# Fitting a minibinder to a Brevundimonas phage tail terminator-like protein

The site on this phage tail terminator-like protein from Brevundimonas poses a problem of mixed chemistry. Its strands and loops interleave hydrophobic side chains with amides and charges of both signs, so a binder has to cover the greasy patches without stranding their polar neighbours.

Target sequence: MQKVTDALLSRVGSLVLSPALPVAYPGLSFTPPAGGKYLTAEVFYNAPRWEGATSGRMDQGLLQITVVWPKGVATIQPITVADAVRSHFAKGTELFSNGRKVTVSQEPRIATPLIEDSRTLVPVTIPWVSA

Starting binder, 78 residues: QSLSFSDEALRAFSRLIIFIQRLRQNNPDDDEVASLSEIVRSAFIKFVREGSPSLESVFDYVARKSPKFKDARDFLLQ

Folding the sequences together gives this model.
Amino acid sequence: MQKVTDALLSRVGSLVLSPALPVAYPGLSFTPPAGGKYLTAEVFYNAPRWEGATSGRMDQGLLQITVVWPKGVATIQPITVADAVRSHFAKGTELFSNGRKVTVSQEPRIATPLIEDSRTLVPVTIPWVSA
Amino acid sequence: QSLSFSDEALRAFSRLIIFIQRLRQNNPDDDEVASLSEIVRSAFIKFVREGSPSLESVFDYVARKSPKFKDARDFLLQ
Repeated sequence: MQKVTDALLSRVGSLVLSPALPVAYPGLSFTPPAGGKYLTAEVFYNAPRWEGATSGRMDQGLLQITVVWPKGVATIQPITVADAVRSHFAKGTELFSNGRKVTVSQEPRIATPLIEDSRTLVPVTIPWVSA
Repeated sequence: QSLSFSDEALRAFSRLIIFIQRLRQNNPDDDEVASLSEIVRSAFIKFVREGSPSLESVFDYVARKSPKFKDARDFLLQ
């Protein structure tokens, strides 16, 4: 399971945006930038993280990347970032880490923006499989 | 073969993940947030095995596990 997480988060790290955005990775401390523009990443598996899926069945799960943007800015801006994330993880993308293949199994889903008091969130949900 | 995630399943888990992220942001060392995160993981494991759940069935499951999800259910179902 570490190989799957490594492949997914390495792919997040290769995302090239202009301007570049910092990413809040799971388990690492993160200070939101003063401008309020950043990404978060979370990985979910079909089994508990301390127990691998070793039954001979395909592993599967979700990678969620959430675009965080300041409120009061045109929502096309964070949506454009979400589209770039979707393209970077297009269905059929294959990722490798130490001999483990991970494939994006469905087109990423971009949700309707969620408006909070001080920020806008645009979630991008990326289904994956690994055999 | 893999199980496909329905649009409703992806919506449900997307909103649950955001809810947990909000709680963690406000209380980064709170053990309750870690417990709520494990409830979301158990829902993911359950509904991956059981096919394509409705949005409401996922939220009903987590609401039975914790008052925090019960109180937030209307927000999560929007």

The starting minibinder laid its first helix across the strands, flanked by its N-terminal loop and second helix. All structures and effects on binding here are computed estimates, not measurements. Mutations always refer to the binder, and each variant was compared with the parent sequence, the best design up to that point.

## Helices 1 and 2 against the strands

The S2N/I17V variant's predicted affinity was lower than the parent's. Binder I17 had rested against target E42, F44 and Q64, while S2 only grazed target Q60. Valine may be too short to fill the space at 17, but the variant could not be placed reliably, and neither mutation was tested alone.

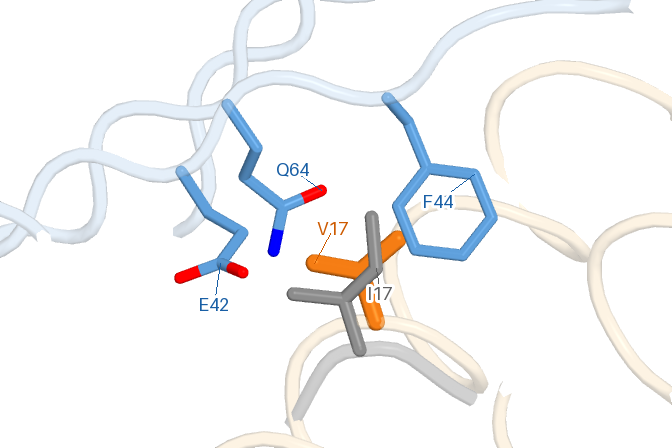
I17V beside target E42, F44 and Q64, with the old side chain gray, the new one orange and target residues blue. Only one of the repeated predictions is pictured each time, with dashes for its possible hydrogen bonds; the text follows the consensus of the predictions, so the two can differ.

The binder bearing R22G/F44M was predicted to engage the target about as tightly as the parent. Glycine gave up the salt bridge to target E116. Methionine kept the phenylalanine's contacts with target N46, G61 and L62, traded Y45 for target F44, and added a backbone hydrogen bond to N46. Either both changes were tolerated or they offset each other.

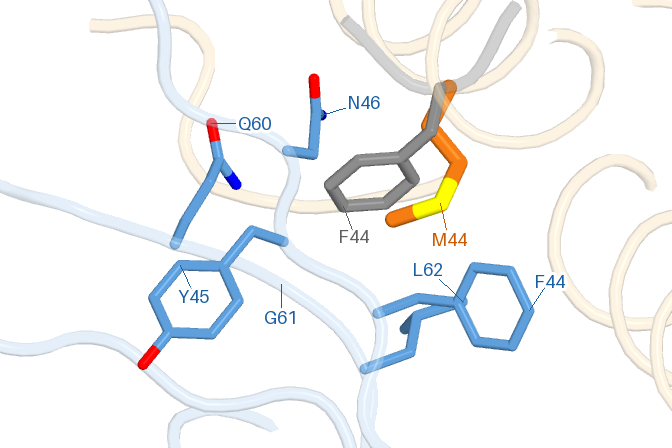
F44M among target F44, Y45, N46, G61 and L62.

I17Q/I20A came out as a far poorer binder in the prediction, with no dependable pose. Binder I20 had made no lasting target contact, so suspicion falls on the polar amide replacing I17 beside target F44, although alanine at 20 could have weakened the binder's own fold.

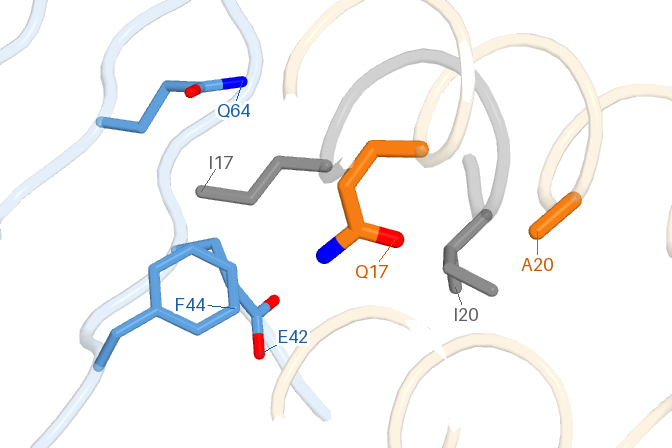
I17Q/I20A, with target E42, F44 and Q64.

For V40K/F44Y, computed affinity fell, and the placement was again uncertain. Binder V40 had leaned on target F44, and binder F44 had lain against target Y45, N46, G61 and L62. A charge and a hydroxyl would both be costly to bury there without partners.

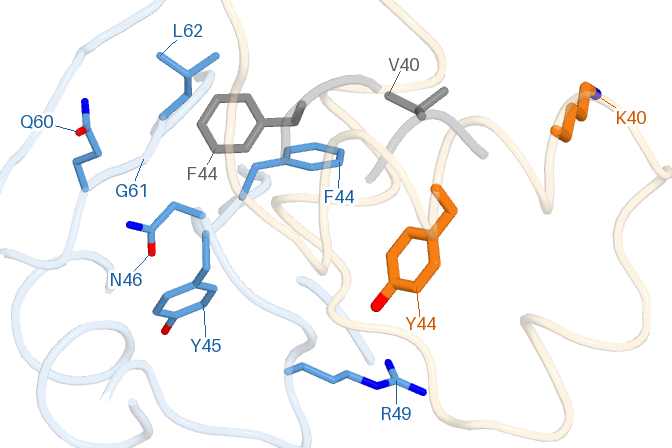
V40K/F44Y laid onto the earlier pose, near target F44, Y45, N46 and L62.

With I17Q/Q25R, the binder was expected to hold less tightly. It replaced both the hydrophobic contact at 17 and binder Q25, whose hydrogen bond partner, target R119, might repel an arginine. Without a trustworthy pose, these explanations could not be separated.

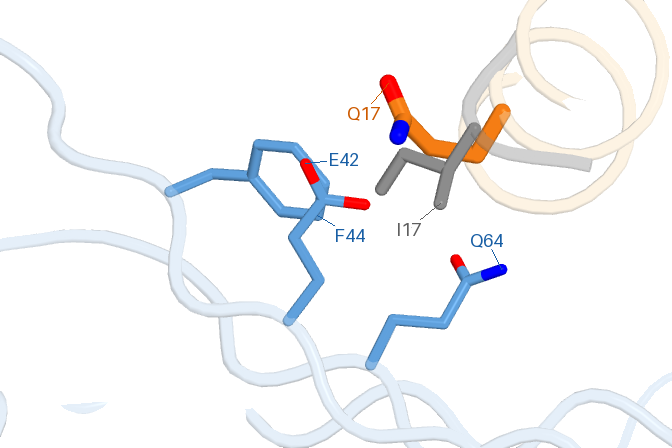
I17Q against target E42, F44 and Q64.

## The binder's ends and the rim of the site

Q1S/S4F was predicted to be a better binder and became the parent sequence. Position 1 stayed clear of the target, whereas F4 settled against target Q106, which serine had only brushed. Binder F5 also gained contact with Q106, F75 reached target E116, and Q78 hydrogen-bonded to the backbone of target I115, though Q25 lost its bond to target R119. A ring covering the glutamine is a plausible source of the gain, but it was not isolated.

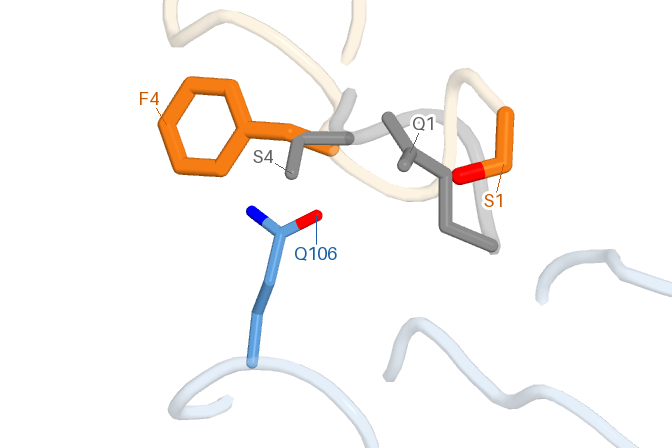
Q1S/S4F, with target Q106.

The modelled affinity of Q25M/L76Q was far lower. Binder Q25 had lightly touched target Y38, T40 and R119, and L76 had skimmed target L114; neither replacement held a contact. The pose shifted, and binder D7, F75 and Q78 lost packing against the target. Such faint original contacts hardly explain the size of the drop; perhaps L76 supported the binder's fourth helix.

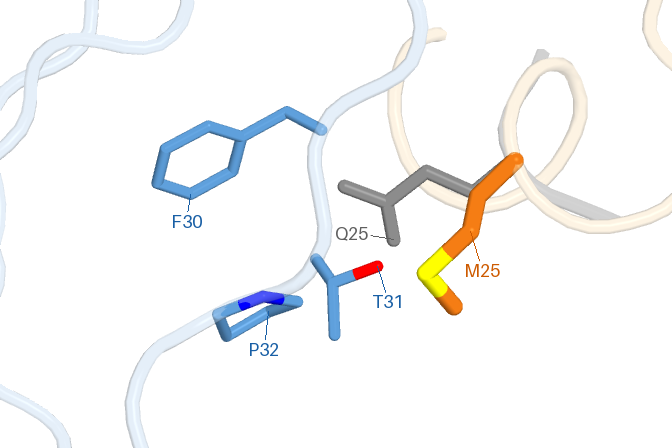
Q25M near target F30, T31 and P32, with the old binder laid onto the new pose.

## The central patch and the flanking charges

The binder bearing only F44T was predicted to engage less tightly. Threonine reached target N46 but left Y45, G61 and L62 behind. Read alongside the methionine and tyrosine variants, this suggests that position 44 needs a long or bulky nonpolar side chain, though not necessarily a ring.

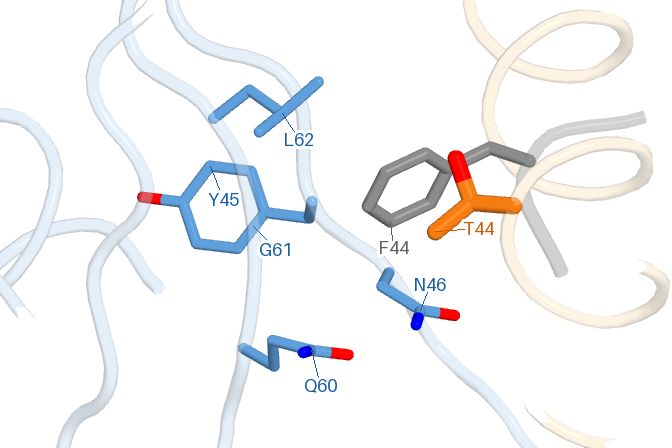
F44T near target Y45, N46, G61 and L62.

R11I/R24I gave a poorer predicted binder. Isoleucine at 11 removed a positive charge from beside target R109 but kept only glancing contact with it and A111. At 24, the salt bridge to target E42 vanished with nothing in its place, which is the more obvious cost.

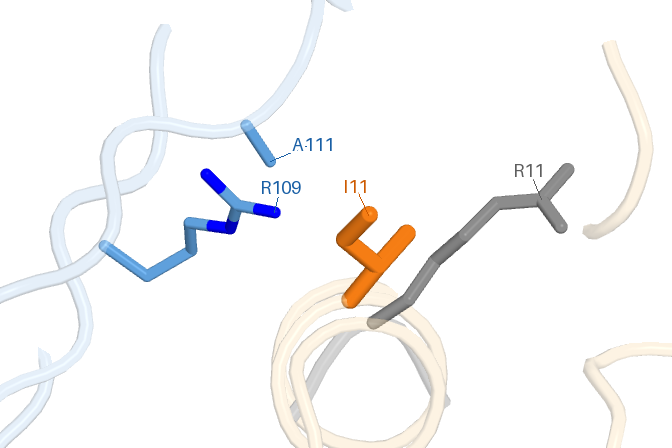
R11I beside target R109 and A111.

Computed affinity was also lower for I18P/R24L. Proline retained the isoleucine's contacts with target L114 and P123 and added T66, but it lacks the backbone NH that a helix needs. Binder S14, a turn away, lost its backbone hydrogen bond to target Q64. Leucine at 24 also forfeited the bridge to target E42, so either mutation could have been responsible.

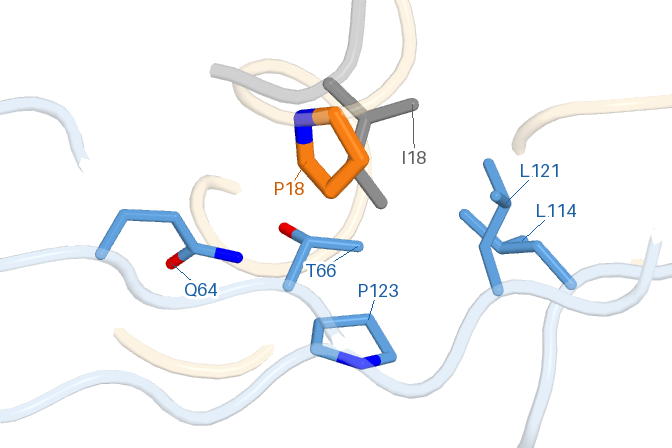
I18P among target T66, L114 and P123.

With R11D alone, the binder was predicted to engage more tightly, and the mutation was carried forward. Arginine had pressed against target R109, like charge against like; aspartate formed a salt bridge with it, joining binder D7. Complementary charge probably explains the gain, an attraction that isoleucine could not have supplied.

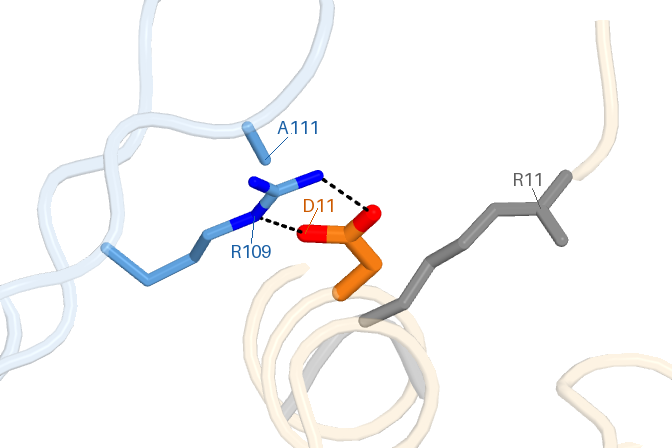
R11D beside target R109 and A111.

D30A/R41H was a far better binder by prediction and became the parent sequence. Histidine preserved the arginine's hydrogen bond to the backbone of target Y45 and added packing against target F44. Binder Q25 regained its bond to target R119, and binder F44 gained contact with target Y45. A compact ring that both hydrogen-bonds and covers an aromatic neighbour seems well suited here. Position 30 made no steady target contact, but alanine may have helped by stabilizing helix 2.

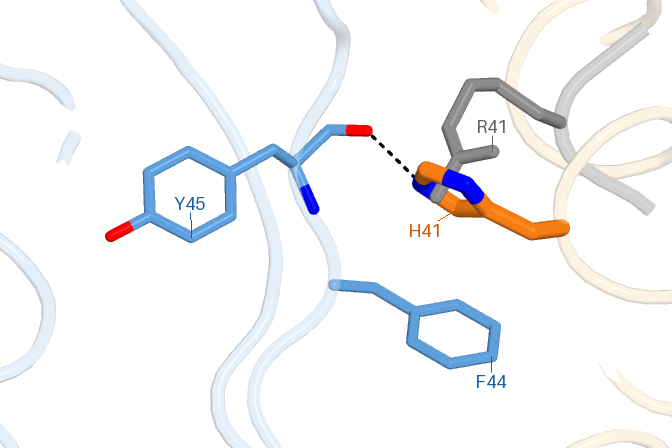
R41H beside target F44 and Y45.

## The N-terminal loop and the face of helix 1

The S2I variant's expected affinity was lower than that of this parent. Binder S2 had by now formed a backbone hydrogen bond to target Q60, which isoleucine exchanged for contact with target V129. The extra hydrophobic surface apparently did not repay the lost bond.

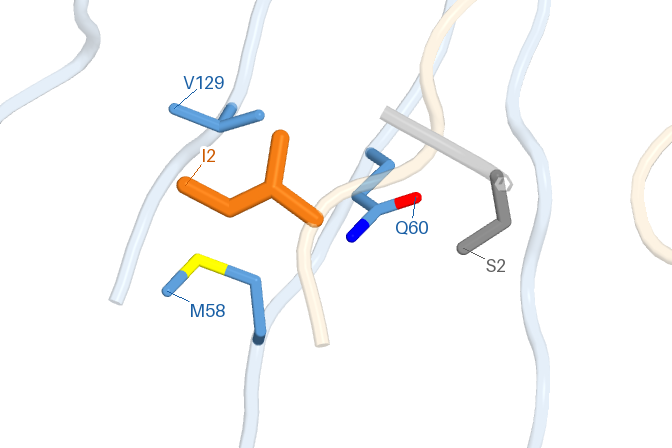
S2I near target M58, Q60 and V129, with the old binder laid onto the new pose.

The binder bearing L3I/F13R was modelled as engaging far less tightly. Position 3 swapped packing against target Q60 for a backbone hydrogen bond. Binder F13 had covered target L62, and arginine now put a charge against both L62 and target F44, probably at a heavy desolvation cost. The pose moved, breaking the contacts of binder L10 with target P127, I17 with target E42, and R22 with target E116.

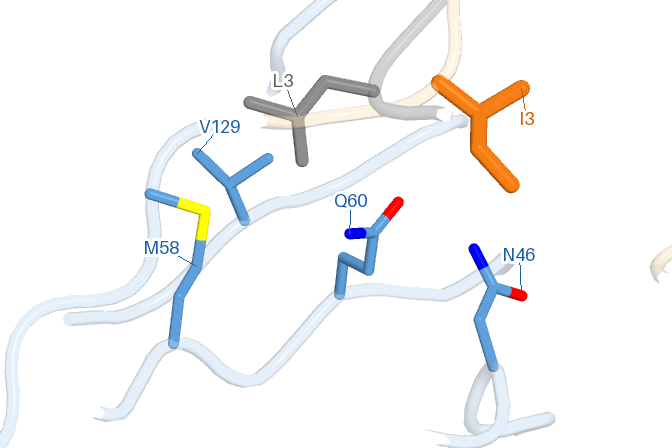
L3I near target N46, M58, Q60 and V129.

S2I/Q25R made for a poorer predicted binder. Position 2 again traded target Q60 for V129. Arginine at 25 bridged to target E116, but gave up the glutamine's hydrogen bonds to target Y38 and R119 and sat close to the positive charge of R119. The new salt bridge did not rescue S2I.

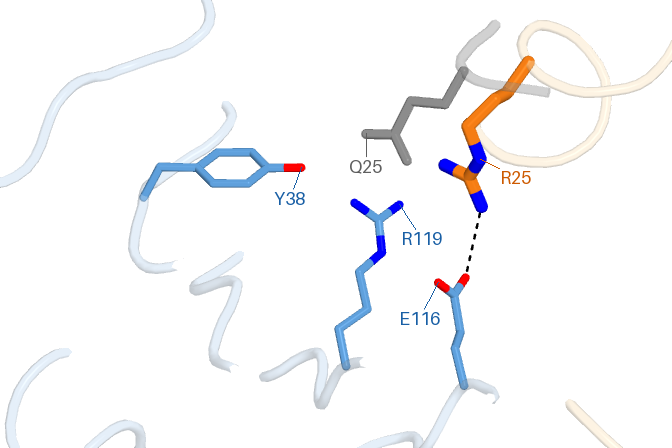
Q25R among target Y38, E116 and R119.

For S2I/I17Q, computed affinity was far lower. I2 lay against target M58 and V129 without the bond to Q60. Q17 touched the same target residues as isoleucine had, E42, F44 and Q64, while binder Q21 lost its hydrogen bond to target T40. Since S2I alone cost less, glutamine probably added its own penalty: keeping the same neighbours does not make an amide a substitute for a hydrocarbon.

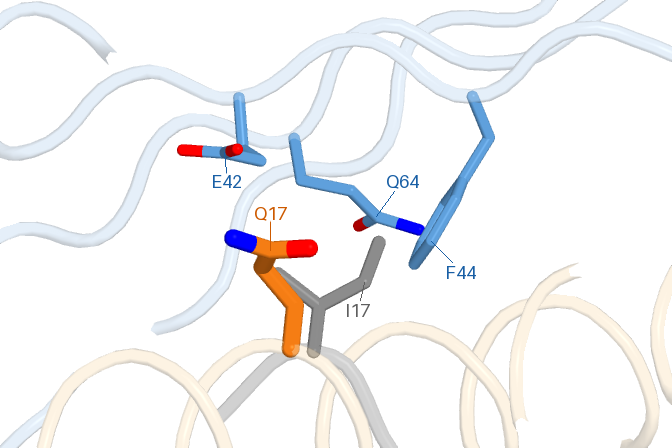
I17Q beside target E42, F44 and Q64.

With Q21E/R49K, the binder was predicted to hold far less tightly. Glutamate kept the hydrogen bond to target T40, and lysine lost only a faint touch on target P48. Elsewhere, binder F44 separated from target F44, and binder F75 from target L114 and E116. The local contacts explain little, though a new negative charge near target E42 may have been unfavorable.

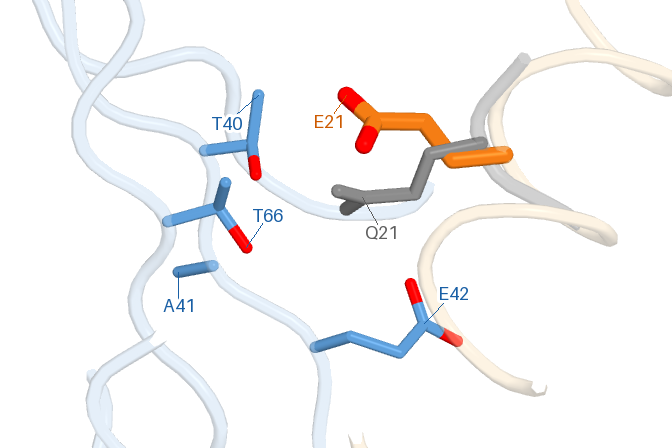
Q21E near target T40, E42 and T66.

S14N/Q78K was a far poorer binder in the model and had no reliable placement. Binder S14 had fitted against target P123 with a backbone hydrogen bond to Q64, a space that may be too tight for asparagine. Binder Q78 had rested on target L114 and I115 and bonded to the latter's backbone, so lysine could also have contributed.

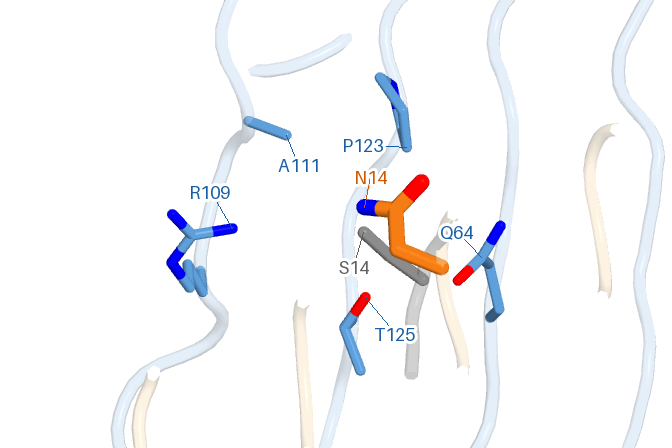
S14N among target Q64, R109, P123 and T125.

The F4Y/L10F variant's predicted affinity was far lower. Tyrosine only skimmed target Q106, where phenylalanine had sat snugly. F10 kept the leucine's contacts with target R109 and P127 and added Q106 and T125, but binder F13 came away from target L62. The larger ring may have propped the helix off that hydrophobic patch.

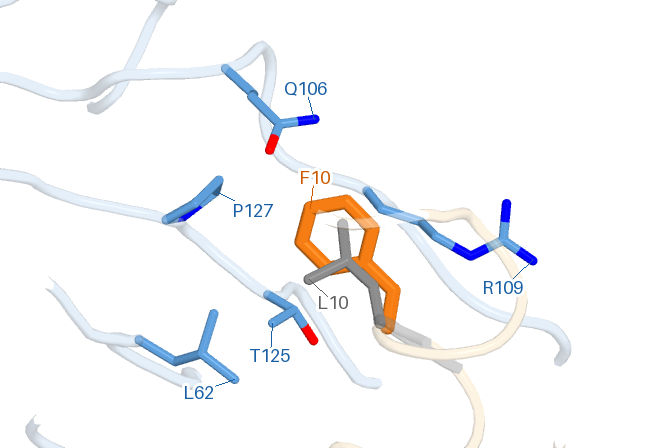
L10F among target L62, Q106, R109, T125 and P127.

## What the site asks of a binder

The best design carried Q1S/S4F/R11D/D30A/R41H. It was predicted to bind far better than the starting binder, with a confidently modelled interface.

Final binder: SSLFFSDEALDAFSRLIIFIQRLRQNNPDADEVASLSEIVHSAFIKFVREGSPSLESVFDYVARKSPKFKDARDFLLQ

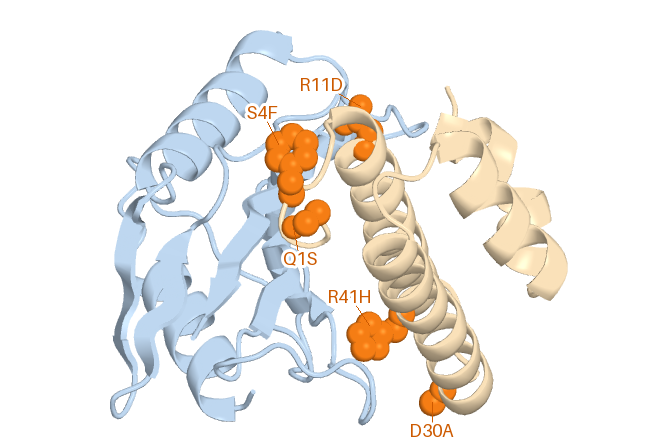
The final complex, with the target pale blue, the binder pale orange and side chains that differ from the start as orange spheres.

The predictions favor a nonpolar centre, with binder F5, L10, F13, I17, I18, V40 and a large hydrophobe at 44 covering target F44, L62, L114, P123 and P127. At its edges they favor phenylalanine at 4 against target Q106 and histidine at 41 beside target F44 and Y45, although each arrived with a second mutation.

Around that centre, they favor matched polar groups: acids at 7 and 11 for target R109, arginine at 24 for target E42, serines at 2 and 14, and neutral glutamines at 21, 25 and 78. The salt bridge from binder R22 looked more dispensable.

The clearest things to avoid, from single mutations, are a positive charge at 11, a small polar residue at 44 and isoleucine at 2. Paired mutations also argue, less firmly, against polar or charged groups at 13, 17 and 40, proline at 18, an acid at 21, and extra bulk at 10 or 14.